# Designing a minibinder against a streptococcal YbgA family protein

The target is a YbgA family protein from Streptococcus.

Target sequence: MTNHHLKKAQKEWAYHKYWVMGHSQYHYNQIRLLFKGNEWDTDKDDLFWSYIEDAKTLEPTKETLTTAFQHMWGYFKKEATSNEKVAYKTYIENAFFYQKELAQLIKELAVKYQKDYLFNSKFFDEGF

Starting binder sequence: MKKKKISKYTKKDLKELAKILKKMEYFQYQYGNEKGILEKLESTIEDKDEDYLEEFVDFAEQVEE

All structures and outcomes here are predicted by computation, and none is measured.

## Trial 1

The binder changes Y to L at position 26 and Q to E at position 30, both in helix 2. Y26 rests on target Q10, W13 and A14 and hydrogen-bonds to K17; Q30 touches target A14 and Y75. The variant ranks worse than the start. It has no reliable pose, so contacts cannot explain why.

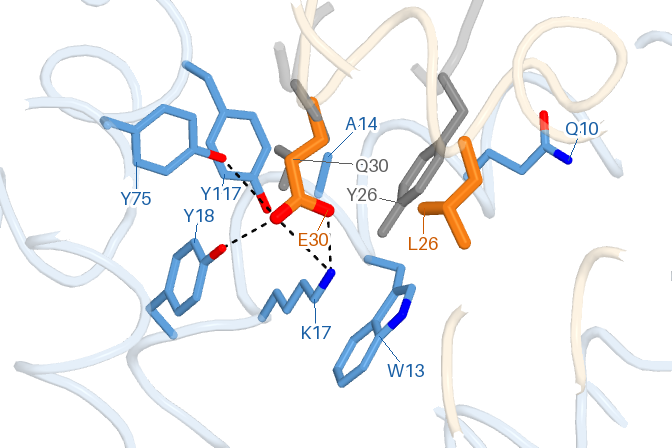
Y to L at position 26 and Q to E at position 30 near target W13, K17 and Y75, with old side chains gray, new ones orange and target residues blue. Here and below, any dashes link polar atoms that lie close in one sampled model; the text counts only contacts that most of the models share.

## Trial 2

In helix 3, E to D at position 39 shortens a side chain lying against target K78. The modelled interaction gets stronger, making this the current lead. D39 adds a salt bridge to that lysine, perhaps because the shorter chain places its charge better.

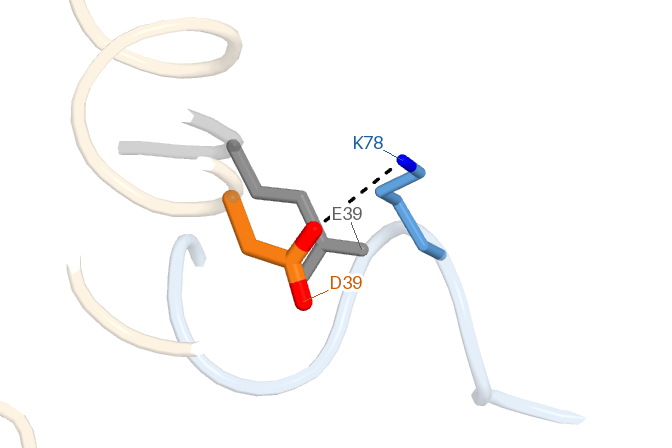
E to D at position 39 beside target K78.

## Trial 3

Q to E at position 30 now comes alone, putting a charge on a residue that touches target A14 and K17 and hydrogen-bonds to Y75. The substitution is expected to hurt. With the binder's placement uncertain, the cause stays open.

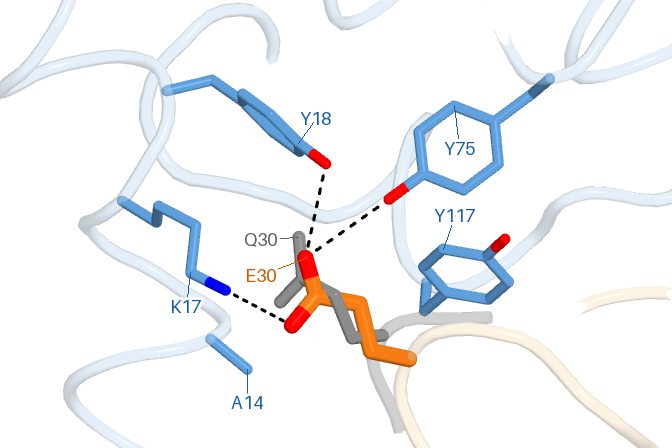
Q to E at position 30 near target A14, K17 and Y75.

## Trial 4

Q to E at position 30 joins K to Q at position 40 and V to L at position 63. Binder Q30 meets target A14, K17 and Y75, binder K40 hydrogen-bonds to the target's H71 backbone, and binder V63 has no steady partner. The ranking is about level, and the current lead stays.

E30 hydrogen-bonds to target Y18 and Y75, while binder Q40 keeps the backbone bond and L63 remains unengaged. The companion substitutions may offset the cost of E30.

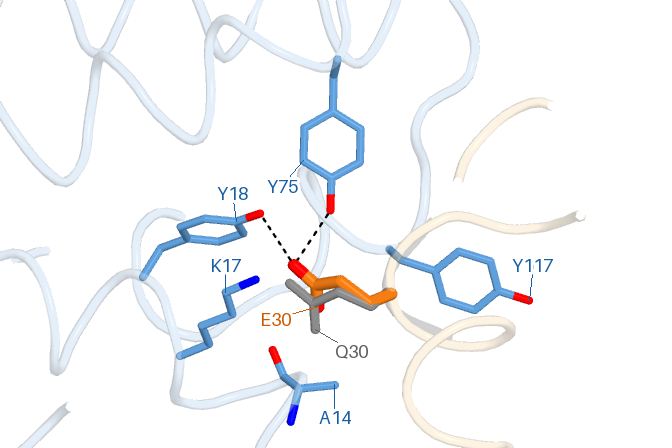
Q to E at position 30 near target Y18 and Y75.

## Trial 5

Helix 4 takes D to P at position 51, Y to L at position 52 and Q to L at position 62. D51 bonds to target N29 and R32, Y52 sits among target K17, Y18, M21, Y28 and H71, and Q62 bonds to the target backbone at F35 and G37. This design ranks far worse. No dependable pose emerges, though all three substitutions remove hydrogen-bonding groups, which may matter.

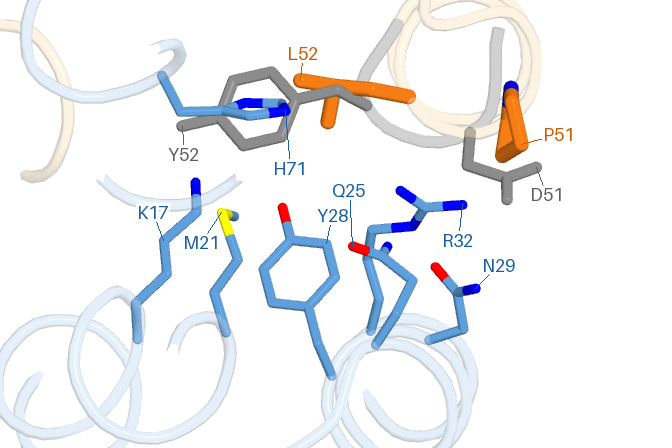
D to P at position 51 and Y to L at position 52 near target Y28, N29 and H71.

## Trial 6

K to T at position 40 and D to A at position 49, in a loop, replace two hydrogen-bond partners of target H71. The modelled interaction gets much weaker. The binder cannot be placed with confidence, so lost anchoring at that histidine is only a guess.

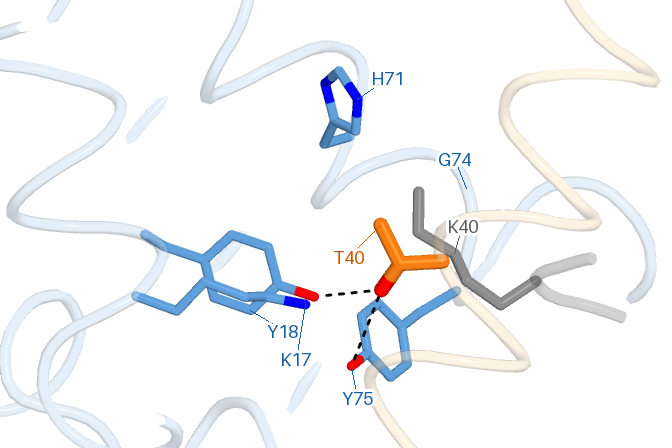
K to T at position 40 near target H71, G74 and Y75.

## Trial 7

Q to W at position 30 puts a large aromatic ring where glutamine meets target A14, K17 and Y75. It ranks worse. W30 lies against target A14, Y117 and L118 but makes no bonds to Y75, suggesting that the new packing does not repay the lost polar contacts.

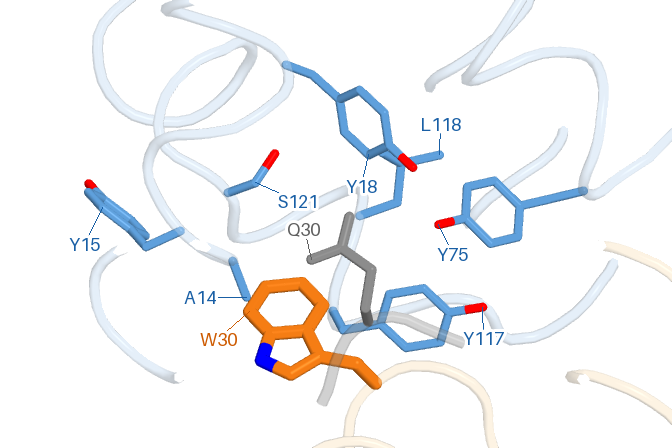
Q to W at position 30 near target A14, Y75, Y117 and L118.

## Trial 8

D to N at position 51 and E to L at position 55 remove two negative charges. D51 contacts target N29 and R32; E55 hydrogen-bonds to target W13 and Y28 and pairs with K17. Together they are expected to hurt. The pose is unresolved, but leucine plausibly suits these polar partners poorly.

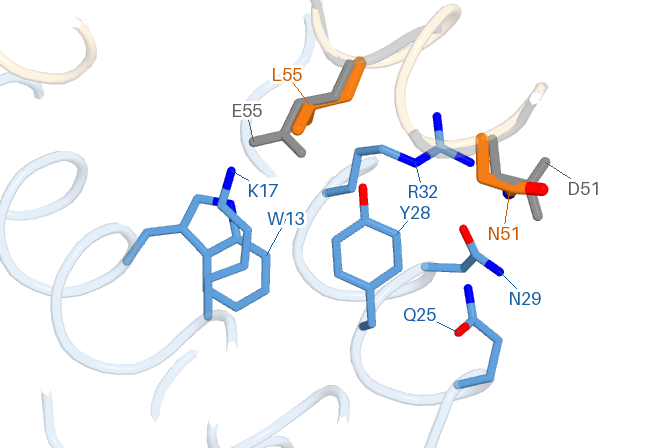
D to N at position 51 and E to L at position 55, laid onto the earlier design's pose near target K17, Y28 and N29.

## Trial 9

K to Q at position 40 accompanies D to E at position 58, in helix 4. K40 bonds to the target's H71 backbone, and D58 touches target K36. The variant ranks far better and becomes the current lead.

Q40 now rests on target Y75, and E58 forms a salt bridge with target K36. Binder S43 also engages target K77. The longer acid may reach its partner more easily, and dropping a positive charge may suit this lysine-rich surface, but neither effect is isolated.

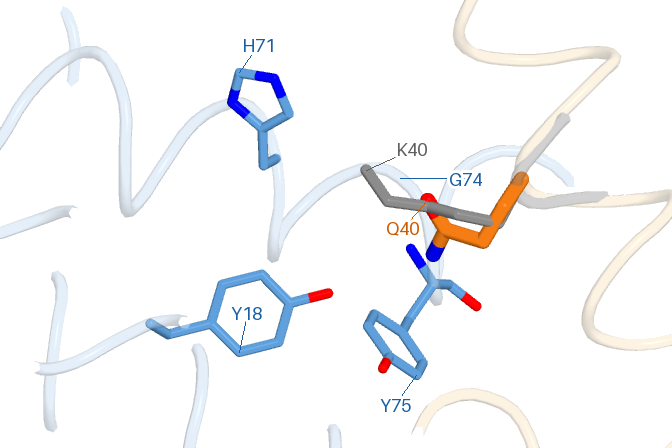
K to Q at position 40 near target H71 and Y75.

## Trial 10

This trial combines Q to E at position 30, F to D at position 59 and Q to A at position 62. Q30 contacts target A14, K17, Y18 and Y75, F59 covers target R32 and F35, and Q62 holds the target's F35 to N38 stretch. Predicted binding weakens sharply.

E30 keeps its bonds to target Y75 and D59 pairs with target R32, but A62 only grazes target N38. The new salt bridge apparently cannot make up for lost aromatic packing and backbone bonds.

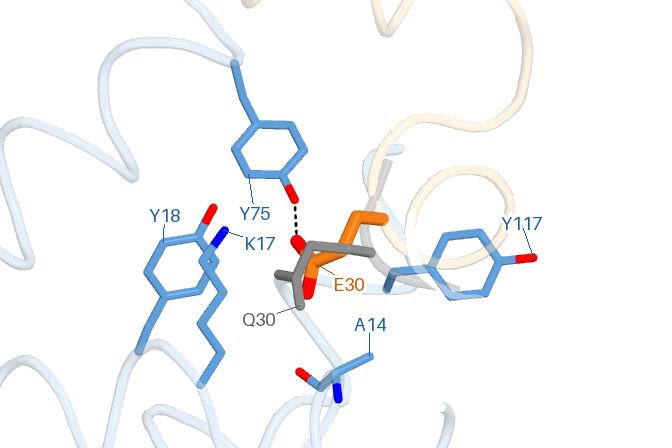
Q to E at position 30 near target A14 and Y75.

## Trial 11

The substitutions are Y to V at position 26, Q to D at position 30 and S to V at position 43. Y26 and Q30 share the target patch around A14 and K17, while S43 hydrogen-bonds to target K77. The result ranks far worse. Without a trustworthy pose, contacts offer no explanation.

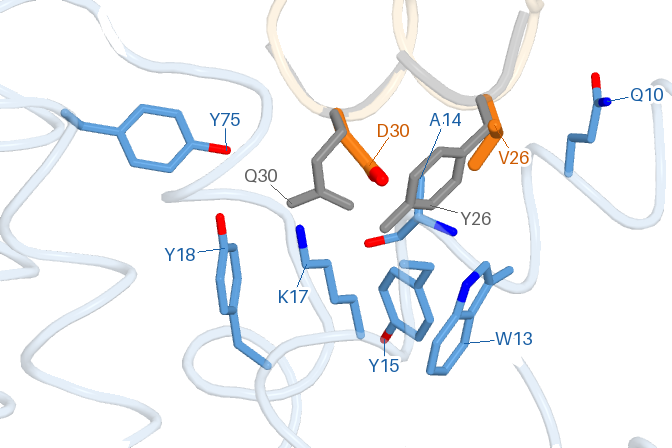
Y to V at position 26 and Q to D at position 30, laid onto the earlier design's pose near target W13, A14 and K17.

## Trial 12

Y to V at position 29 comes with Y to W at position 52. Y29 leans on target Q10 and K11, and Y52 on target K17 and H71. The pair is expected to hurt greatly. W52 reaches target M21 and Y28 as well, but V29 scarcely meets the target, and binder Y26 and Q30 lose contacts. Helix 2 may be less well seated.

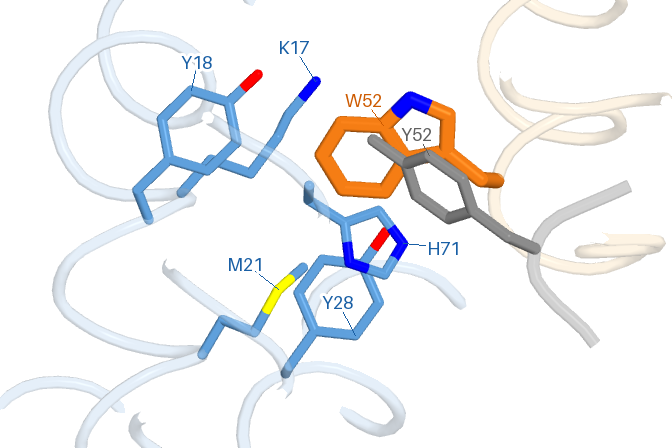
Y to W at position 52 among target K17, M21, Y28 and H71.

## Trial 13

Y to S at position 29 removes the ring lying on target Q10 and K11. The modelled interaction gets weaker. S29 only brushes target K11, A14 and Y117, which suggests, as with valine, that a small side chain cannot span the gap.

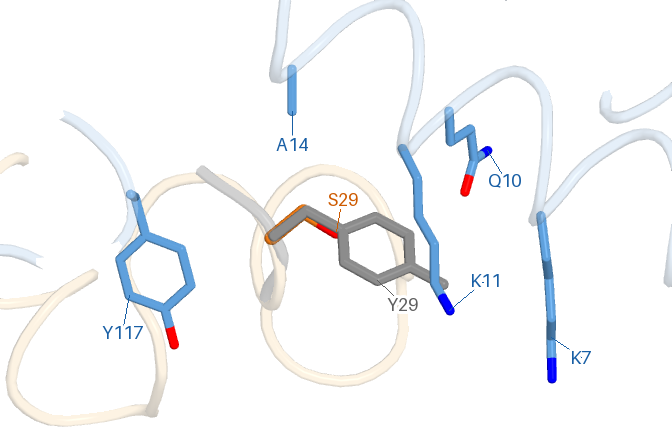
Y to S at position 29 near target Q10, K11 and Y117.

## Trial 14

Y to Q at position 26 is paired with Q to A at position 62. Y26 contacts target Q10, W13, A14 and K17; Q62 bonds to the target backbone at F35 and G37. The design ranks far worse. Q26 retains only target Q10, and A62 hardly reaches target N38. Either loss could contribute.

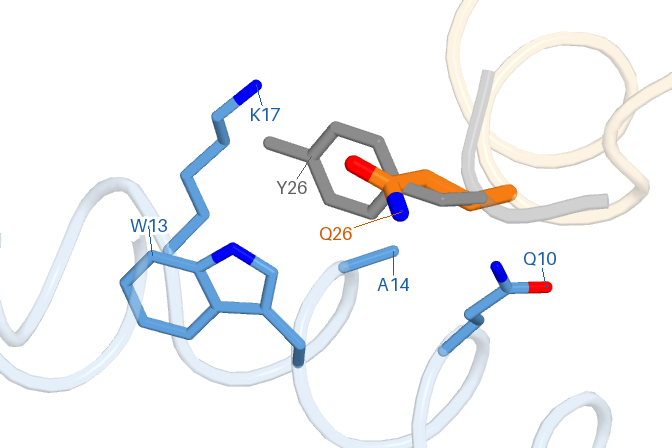
Y to Q at position 26 near target Q10, W13, A14 and K17.

## Trial 15

E to Y at position 58 replaces the acid paired with target K36. The modelled interaction becomes much weaker. Y58 lies on that lysine and bonds to the target's G37 backbone, while binder Q62 loses both of those contacts. The ring may crowd its neighbor as well as forfeiting the salt bridge.

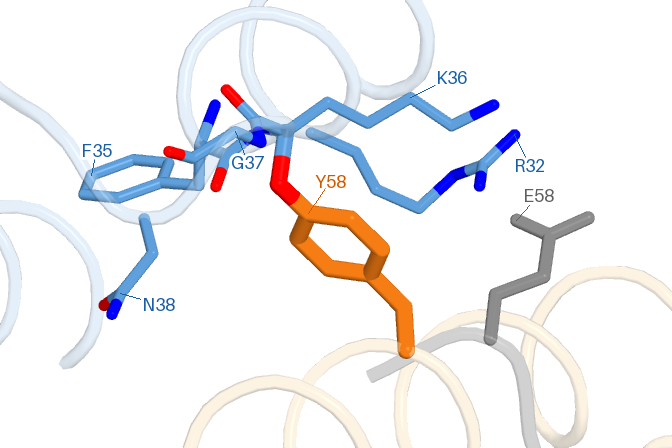
E to Y at position 58 near target K36 and G37.

## Trial 16

Y to L at position 26 and Q to E at position 30 come with T to A at position 44. Y26 contacts target Q10, W13, A14 and K17, Q30 contacts target A14, K17, Y18 and Y75, and binder T44 has no lasting contact. The variant ranks better and becomes the current lead.

L26 settles against target Q10 and F35, while E30 hydrogen-bonds to target W13 and forms a salt bridge with K17. Binder A44 stays unengaged. The same helix 2 pair ranks worse in trial 1, so its value probably depends on A44 or on the substitutions adopted since.

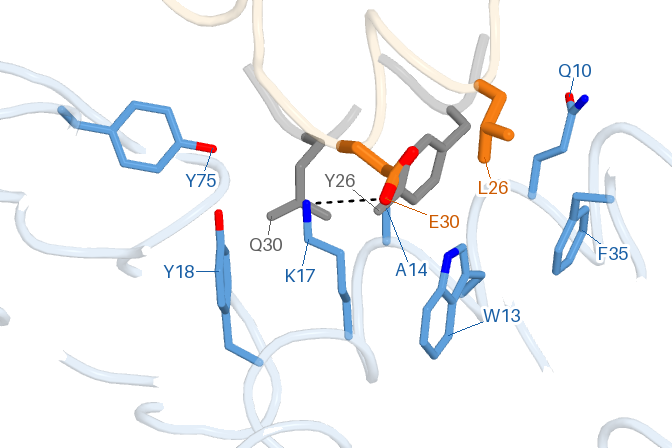
Y to L at position 26 and Q to E at position 30 near target W13, K17 and F35.

## Trial 17

E to T at position 58 removes an acid now bridging target R32 and K36. Predicted binding is essentially unchanged, and the current lead is kept. T58 touches target K36, while binder E30 gains a salt bridge with target R32, which may compensate.

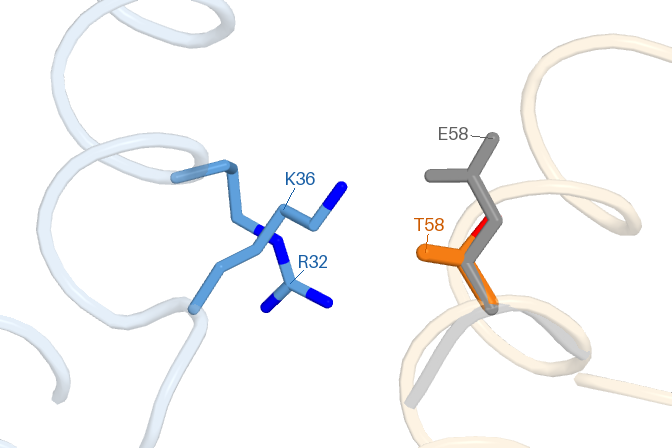
E to T at position 58 near target R32 and K36.

## What the target wants

The best design comes from trial 16 and ranks far better than the start, with a confidently predicted interface. Its new residues are L26, E30, D39, Q40, A44 and E58.

Final sequence: MKKKKISKYTKKDLKELAKILKKMELFQYEYGNEKGILDQLESAIEDKDEDYLEEFVEFAEQVEE

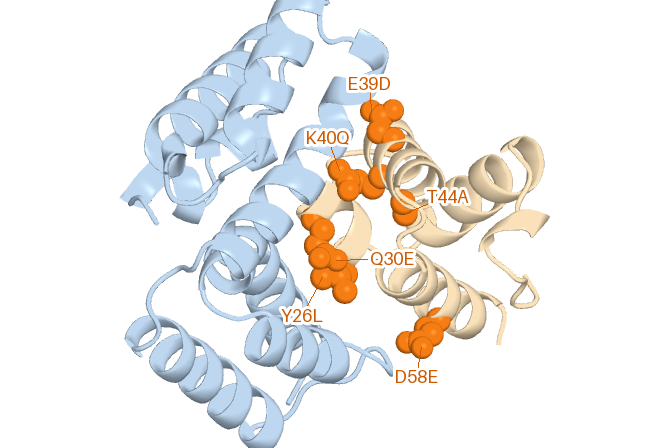
The final complex, with the target pale blue, the binder pale orange and side chains that differ from the start as orange spheres.

The predictions favor acids facing the target's basic residues. Binder E25, E30, E42 and D47 pair with target K7, K17, K78 and K77 respectively, although binder D39 no longer keeps its salt bridge. Binder E55 and E58 both pair with target R32, and the latter also with target K36.

Between these charges, the models favor packing by binder L26, Y29, Y31, Y52 and F59, and neutral hydrogen-bonding side chains at positions 40, 43 and 62. Only some preferences, such as tyrosine over serine at position 29, are tested singly, and L26 and E30 depend on context.

The predictions argue against small residues at binder position 29 and bulky rings at 30 or 58, though threonine is tolerated at 58. Less directly, they discourage stripping the polar groups that face target H71, Y28, N29 and the backbone around G37.